Side-chain changes in a minibinder designed against 6-carboxy-5,6,7,8-tetrahydropterin synthase

The starting design was a 94-residue minibinder with two helices and four strands, modelled with its strands lying against 6-carboxy-5,6,7,8-tetrahydropterin synthase from Planctomycetota. All structures and changes in binding described here were computed, not measured.

Target sequence: MIIQKQYKFYAAHRNEQLKDKCRNLHGHRYGLVCHFEVERTGALSTLFGDFDAKIEPYLKEHYDHGMLINRTDPLYETLQDHERRTGERFRFKVFDAPTTVENLAFTLFSEITEMGFRLAQLEVRETDSSVITYTREDWIADNRDASRLTGGKKSAVTE

Starting design: MSEDELKLLQLALKAYGEELDEEEIDELIELVKEYAKELNGLSKIFVEVDDDSFIVLNLFPEENGNIRLMLARFEENPDTGEITEHIHRFRITV

The predicted pose of the binder on its target:
Amino acid sequence: MIIQKQYKFYAAHRNEQLKDKCRNLHGHRYGLVCHFEVERTGALSTLFGDFDAKIEPYLKEHYDHGMLINRTDPLYETLQDHERRTGERFRFKVFDAPTTVENLAFTLFSEITEMGFRLAQLEVRETDSSVITYTREDWIADNRDASRLTGGKKSAVTE
Amino acid sequence: MSEDELKLLQLALKAYGEELDEEEIDELIELVKEYAKELNGLSKIFVEVDDDSFIVLNLFPEENGNIRLMLARFEENPDTGEITEHIHRFRITV
Repeated sequence: MIIQKQYKFYAAHRNEQLKDKCRNLHGHRYGLVCHFEVERTGALSTLFGDFDAKIEPYLKEHYDHGMLINRTDPLYETLQDHERRTGERFRFKVFDAPTTVENLAFTLFSEITEMGFRLAQLEVRETDSSVITYTREDWIADNRDASRLTGGKKSAVTE
Repeated sequence: MSEDELKLLQLALKAYGEELDEEEIDELIELVKEYAKELNGLSKIFVEVDDDSFIVLNLFPEENGNIRLMLARFEENPDTGEITEHIHRFRITV
């Protein structure tokens, strides 16, 4: 059985690797639609409360009214310098990849999975006209090719 | 992979099997502290175990300074191509 839950948060970001308008720092109201796989046990109202109790505080703490930023974006160091000089604190959500909607989807899928929930799919809406559908199969494939999201090397480990 | 990253992965795998001694737990905690300041839930360590399996270790910092770890082992059935995952979650108090 699939349960849908919707969430939102506001964040600023940019894609520093592009040479178009997306290089400018800008904001979105991000929309999320989570499709959870659940077993038919107990009351559905209890299950809805369980999703919200973990996901809403997490989005508020790490994403909402924050800045999504690639660790290697030169702007990140500049803003950290500002923090050191002034004592001001920004909310950063730091990525080891460009802050594209697909990399956001991978990160959110991983974080929601860590909370103990099983996602079949995650929809991420960046604008009214721009939405991706990110499936569990996409998440598995992205885990297999972590080089697309980090600069890491593949290694063989014998156990 | 750096020597520290390999050590972290080996300790996380042993923790999954619940075989860490006190010294290994202390070492895991120290390595996780070094990574926690830079991680926000992205995959940090990737290891291809063999042609059919790989491991990803994710670290998730919490507001209280604790760190959640998710060890994900992915295994491909060579006959069907179907991939299954085995996920272990644990928390380190720092």

The binder rested mainly on two target helices. Binder L42, F60, R68, M70 and R89 met the one carrying T107, S110, E111, T113 and E114, while binder F46, F54, V56, F74, I83 and I87 covered the one carrying W139, I140, N143, R144 and A146. Salt bridges joined binder R68 to target E114, binder E76 to target R144, and binder E85 to target R118 and R136. Every change below was made in the binder, and each mutant was compared with the parent sequence, meaning the best design up to that point.

F54W, in the second strand, was predicted to be tolerated. The phenylalanine had lain against target N143 and R144, and the larger indole kept R144 while exchanging N143 for I140. The site appeared to accept either aromatic ring, with no gain from the extra bulk, and the parent sequence was retained.

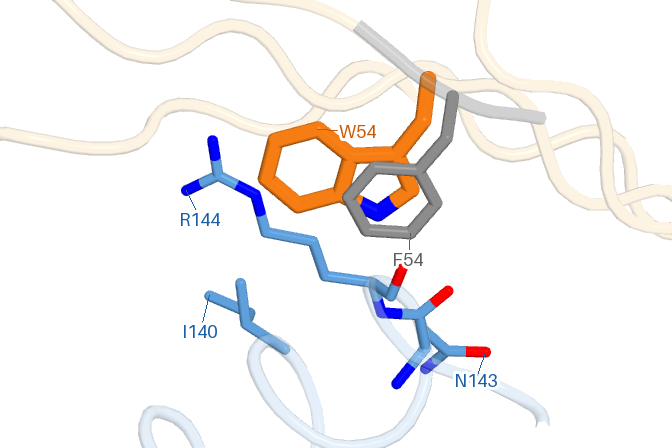
F54W near target I140, N143 and R144, with the old side chain in gray, the new one in orange and target residues in blue. In every panel, a dashed line is a polar contact in that particular model; the description keeps to bonds found in a majority of the models.

The mutant carrying V56Y and F74T was predicted to bind more weakly. In the parent sequence, V56 in the second strand touched target N143, and F74 in the third covered target W139, I140 and N143. The mutant could not be placed on the target with confidence, so its contacts are unknown. Crowding by tyrosine or loss of the phenyl ring could each have contributed, and neither change was kept.

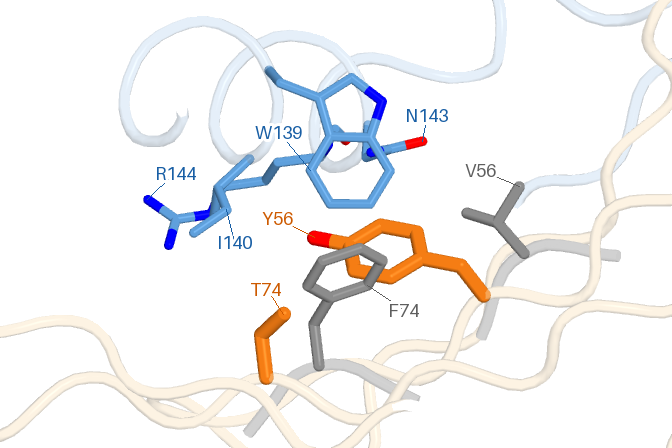
V56Y and F74T with target W139, I140, N143 and R144.

Together, L39Q and M70Y were predicted to be damaging. L39, in the second helix, had only grazed target R71, whereas M70, in the third strand, lay across target T113 and E114. Again no reliable arrangement emerged. A rigid ring may fit poorly where a flexible methionine had sat, but the changes were not separated, and both were dropped.

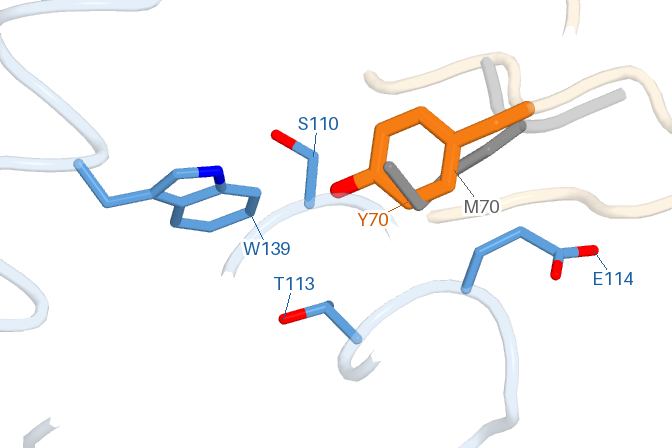
M70Y with target S110, T113, E114 and W139.

Combining K44R with E63N gave a mutant predicted to bind more tightly. K44, in the first strand, had no stable partner, but arginine, with its broader array of hydrogen-bond donors, bonded to the backbone of target N143. In a loop, E63 had sat close to the like-charged target E61, and the neutral asparagine rested against that residue instead. Binder F46 lost its contact with target A146. The new bond and the relief of repulsion were both plausible sources of the gain, and this mutant became the parent sequence.

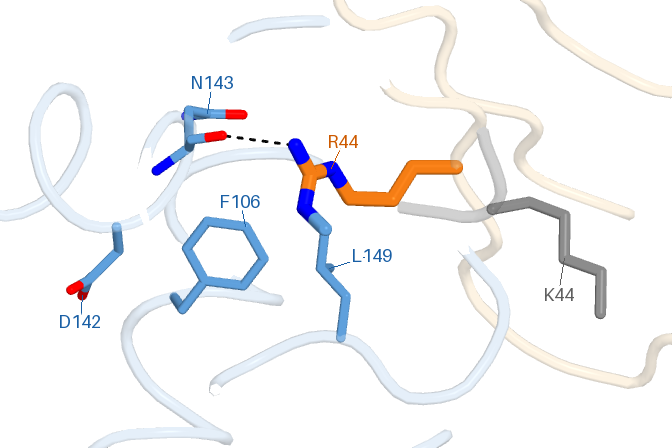
K44R with target F106, D142, N143 and L149.

L39K with N58F was predicted to be advantageous. K39 gave up the leucine's faint contact with target R71 and found no steady replacement. N58, in the second strand, had lacked a regular partner, whereas F58 reached target S110 and W139, spanning the two helices. The binder shifted, gaining a salt bridge from its E24 to target K154, exchanging E38 for N40 as its hydrogen-bond partner for target R71, and losing the bond from R44 to the target N143 backbone. Burial of the new ring may have helped, although its effect was not isolated. Both changes were carried forward.

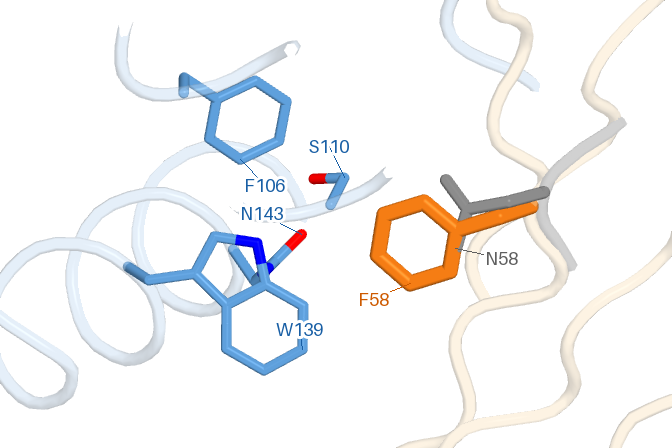
N58F with target F106, S110, W139 and N143.

A mutant with F58L and F60Y was predicted to bind far more weakly. These neighbors on the second strand had covered target S110 and W139 (F58) and target S110, E111 and E114 (F60). Their replacements gave no dependable model of the complex. Leucine offers less surface, and a tyrosine hydroxyl is costly to bury without a partner, but this mutant could not distinguish the two explanations. It was discarded.

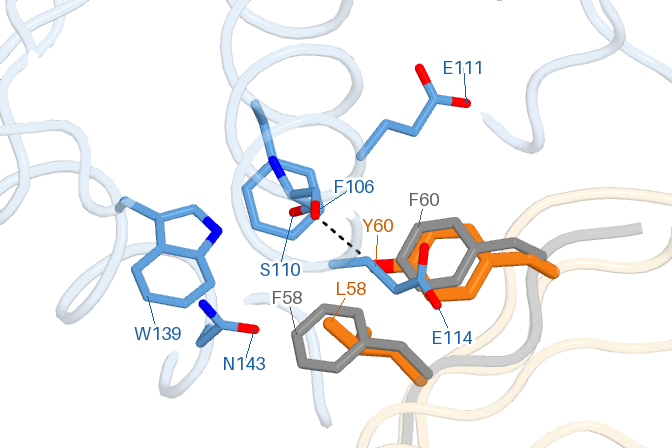
F58L and F60Y with target F106, S110, E111, E114, W139 and N143.

R44Q was predicted to weaken binding. In the current parent sequence, R44 lay against target F106, hydrogen-bonded to target N143, paired its backbone with that of target V157 and formed a salt bridge with target E159. The shorter, uncharged glutamine only brushed F106. The binder also moved, losing the links from its E24 to target K154 and from its N40 to target R71. This single change suggested that the reach and charge of arginine mattered, and R44 was kept.

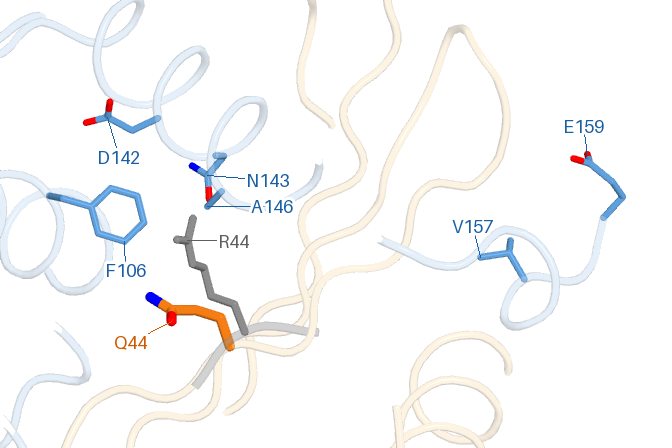
R44Q with target F106, D142, N143, A146, V157 and E159.

The triple change F46Y, F54W and F74W was predicted to leave binding about the same. F46, in the first strand, had touched target S147 and paired with the backbone of target S155. The tyrosine lay instead along target N143, R144 and A146 and bonded to the R144 backbone. W54 again traded target N143 for I140, and W74 kept the partners of F74. As the binder shifted, its D51 gained a hydrogen bond to target R144, but its E24 left target K154. Gains and losses may have cancelled, and the parent sequence stood.

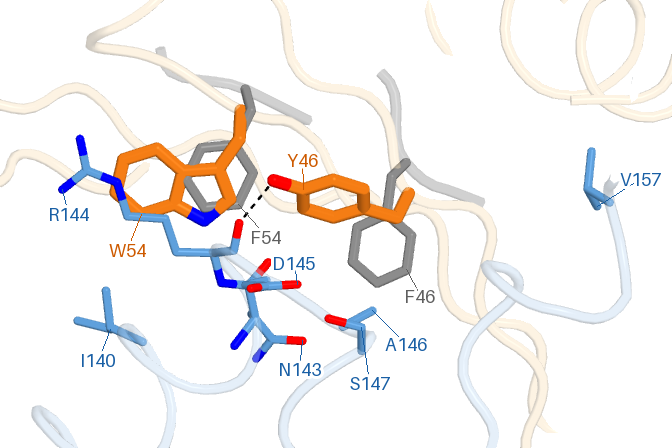
F46Y and F54W with target I140, N143, R144, D145, A146, S147 and V157.

With F46A alone, the binder was predicted to bind more tightly. Alanine kept the contact with target S147, added A146, and made a backbone hydrogen bond to target T150 in place of the one to S155. Binder Q10 and R44 gained bonds to the backbones of target A156 and D142, respectively, although the links from binder E24 and N40 to target K154 and R71 were lost. Removing the ring probably allowed this part of the target to settle closer to the first strand. The mutant became the parent sequence.

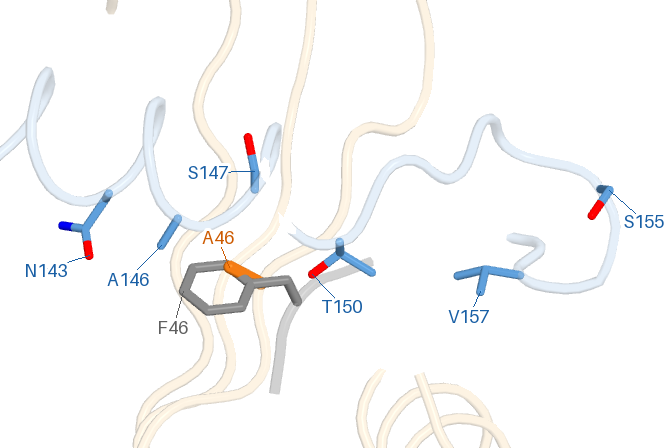
F46A with target N143, A146, S147, T150, S155 and V157.

F60R together with N63E was predicted to be damaging. R60 formed a salt bridge with target E114 and touched target Y58, but gave up the ring's cover of target S110 and E111. E63 replaced the asparagine's hydrogen bond to target E61 with an approach between like charges, and binder R44 lost its contacts with target D142 and A146. The new ion pair apparently did not repay these losses, and neither change was adopted.

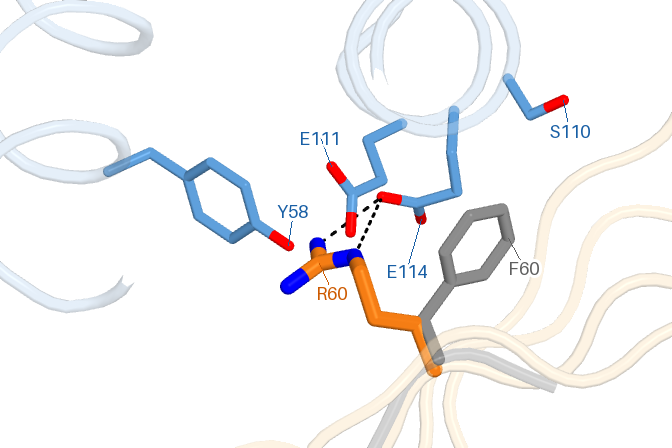
F60R with target Y58, S110, E111 and E114.

Introducing A46L, E85D and R89N was predicted to weaken binding greatly. Leucine lost the close fit against target A146 and S147 and the bond to T150, making only glancing contacts. In the fourth strand, D85 preserved the salt bridges to target R118 and R136, while N89 kept the backbone bond to target E114 but not that to T113. The binder shifted, and its Q10 and K39 lost their links to target A156 and D96. Poor accommodation of leucine was a reasonable suspect, though the two shortened side chains may have shared the cost. All three were rejected.

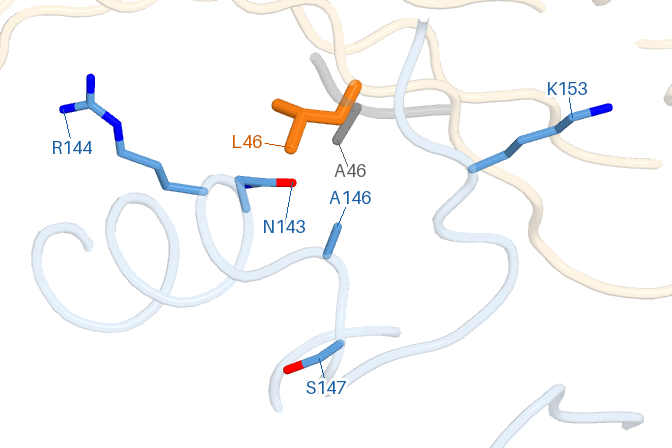
A46L with target N143, R144, A146, S147 and K153.

The F54L and N63E mutant was predicted to bind much more weakly. L54 still met target N143 and R144 but no longer reached S147. E63 lost the hydrogen bond to target E61 and paired with an arginine instead. The binder moved, bringing its E38 to target R71 and Y76 while its Q10, K39 and N40 lost polar contacts. Either the missing ring or the restored negative charge could have been responsible, and the parent sequence was unchanged.

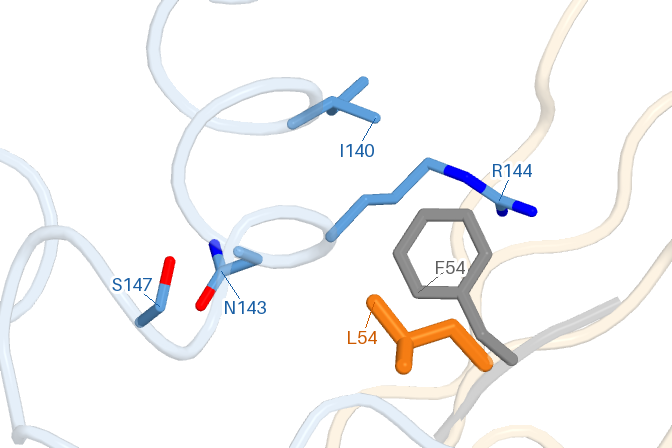
F54L with target I140, N143, R144 and S147.

G17K, L28F and L42M were jointly predicted to be advantageous. K17, in the first helix, just reached target T158, and position 28, in the second, had no steady target contact with either side chain. In the loop before the first strand, L42 had touched only target T107, whereas the longer, flexible methionine spread over F106, T107 and S110. Binder E48 lost contact with target S147. The wider cover by M42 was the most visible explanation, but effects of the helix changes on the binder's own fold could not be excluded. All three entered the parent sequence.

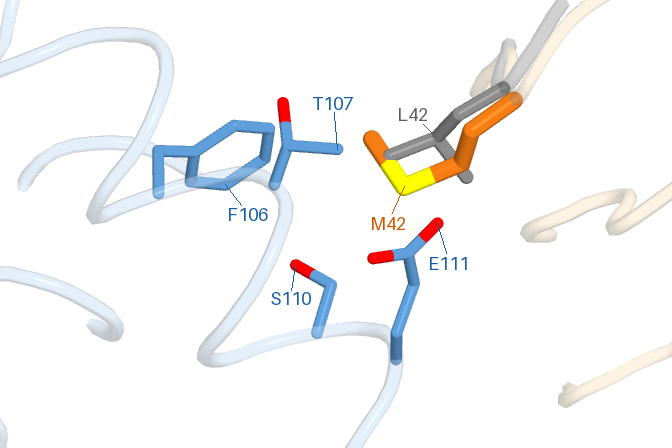
L42M with target F106, T107, S110 and E111.

For V49Y, in the first strand, binding was predicted to be essentially unchanged. Tyrosine extended the valine's contact with target T158 to V157, while binder E48 regained target S147 but lost its salt bridge to target R148. Extra surface near the target's C terminus seemed to bring no net benefit, and V49 remained.

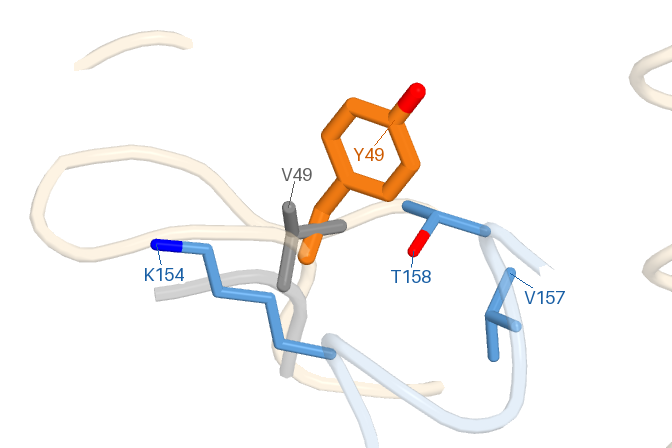
V49Y with target K154, V157 and T158.

I83V, in the fourth strand, was predicted to be tolerated. Both branched side chains rested on target I140, suggesting that the additional carbon of isoleucine contributed little. The parent sequence kept I83.

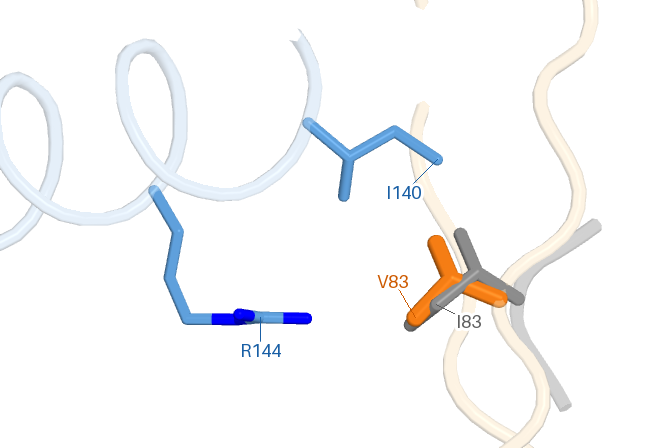
I83V with target I140 and R144.

V47I with F74I was predicted to make little difference. In the first strand, I47 added target G152 to the valine's contact with V157, while binder L9 lost V157. I74 held target I140 but not W139 or N143. An aromatic ring at 74 therefore seemed dispensable in this combination, perhaps because isoleucine was still hydrophobic enough to cover I140. The changes were not carried forward.

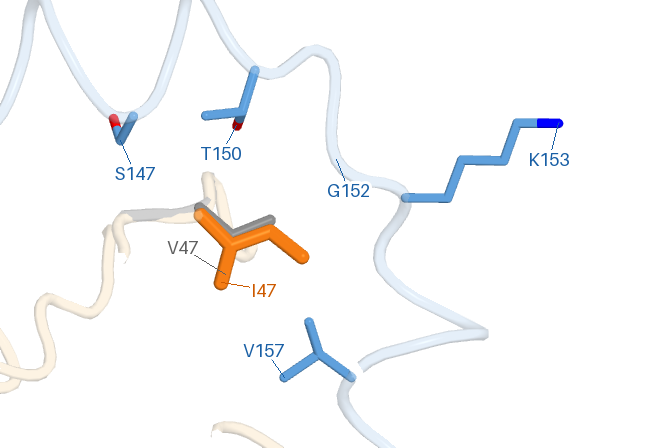
V47I with target S147, T150, G152, K153 and V157.

On its own, F58L was predicted to be tolerated. Leucine made only light contact with target F106, S110 and W139, and the links from binder K39 to target D96 and from binder M42 to target S110 disappeared. The contacts did not explain why this cost so little. The result pointed to F60Y, or to the combination, as the cause of the earlier loss with F58L and F60Y, although the parent sequence had since changed. F58 was retained.

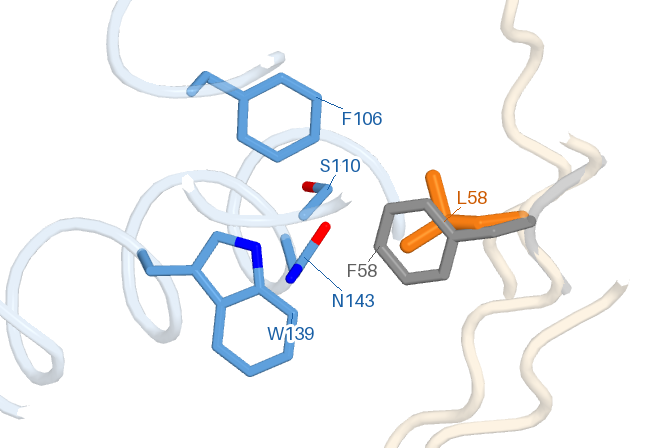
F58L with target F106, S110, W139 and N143.

F54K combined with F74Q was predicted to be severely damaging. Of the former partners of F54, lysine kept only target R144, a residue of like charge. Q74 bonded to the backbone of target I140 and touched R144, but left W139 and N143. Binder Q10, L13 and R44 also lost contacts. Making both positions polar probably stripped this helix of its hydrophobic cover, and the mutant was set aside.

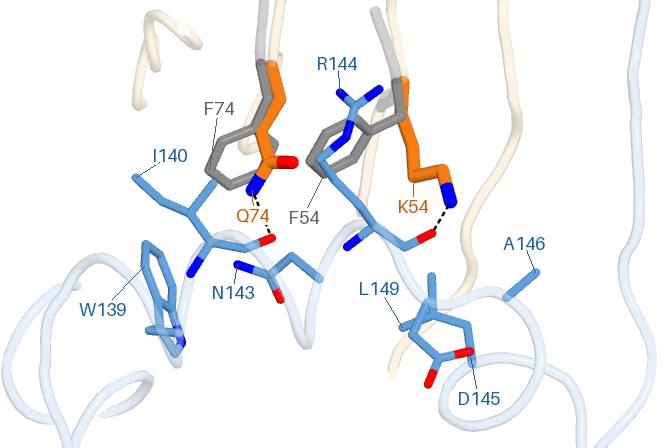
F54K and F74Q with target W139, I140, N143, R144, D145, A146 and L149.

The best design overall carried G17K, L28F, L39K, L42M, K44R, F46A, N58F and E63N. It had a confidently modelled interface and was predicted to bind far more tightly than the starting design.

Final design: MSEDELKLLQLALKAYKEELDEEEIDEFIELVKEYAKEKNGMSRIAVEVDDDSFIVLFLFPENNGNIRLMLARFEENPDTGEITEHIHRFRITV

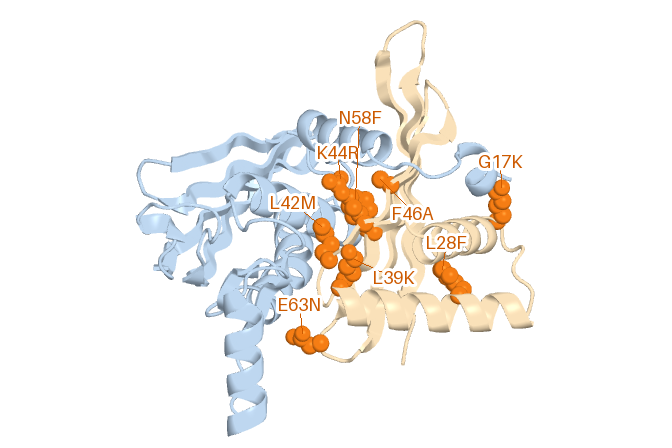
The final complex, with the target in pale blue, the binder in pale orange and side chains that differ from the start as orange spheres.

Taken together, the predictions favored a hydrophobic binder face across the two target helices, bordered by polar contacts. Over target W139 to S147, they favored an aromatic residue at binder position 54, a sizeable hydrophobic one at 74 and valine at 56, with isoleucine or valine at 83. Over target F106 to E114, the best design used M42, F60 and M70, with F58 spanning the helices and leucine an acceptable substitute there. The clearest single-change evidence supported arginine at 44, near target F106, D142 and N143, and alanine at 46, against target A146 and S147. Around this face, the predictions favored neutral N63 beside target E61, and the best design kept the salt bridges from binder R68, E76 and E85 to target E114, R144 and R136, along with the bonds from binder R89 to the target backbone.

The predictions disfavored glutamine at 44. They also disfavored mutants with glutamate at 63, polar residues at 54 or 74, tyrosine at 56, 60 or 70, arginine at 60, or leucine at 46 or 54, although these were seen only alongside other changes. Enlarging the side chains at 47 and 49, near the target's C terminus, brought no predicted gain.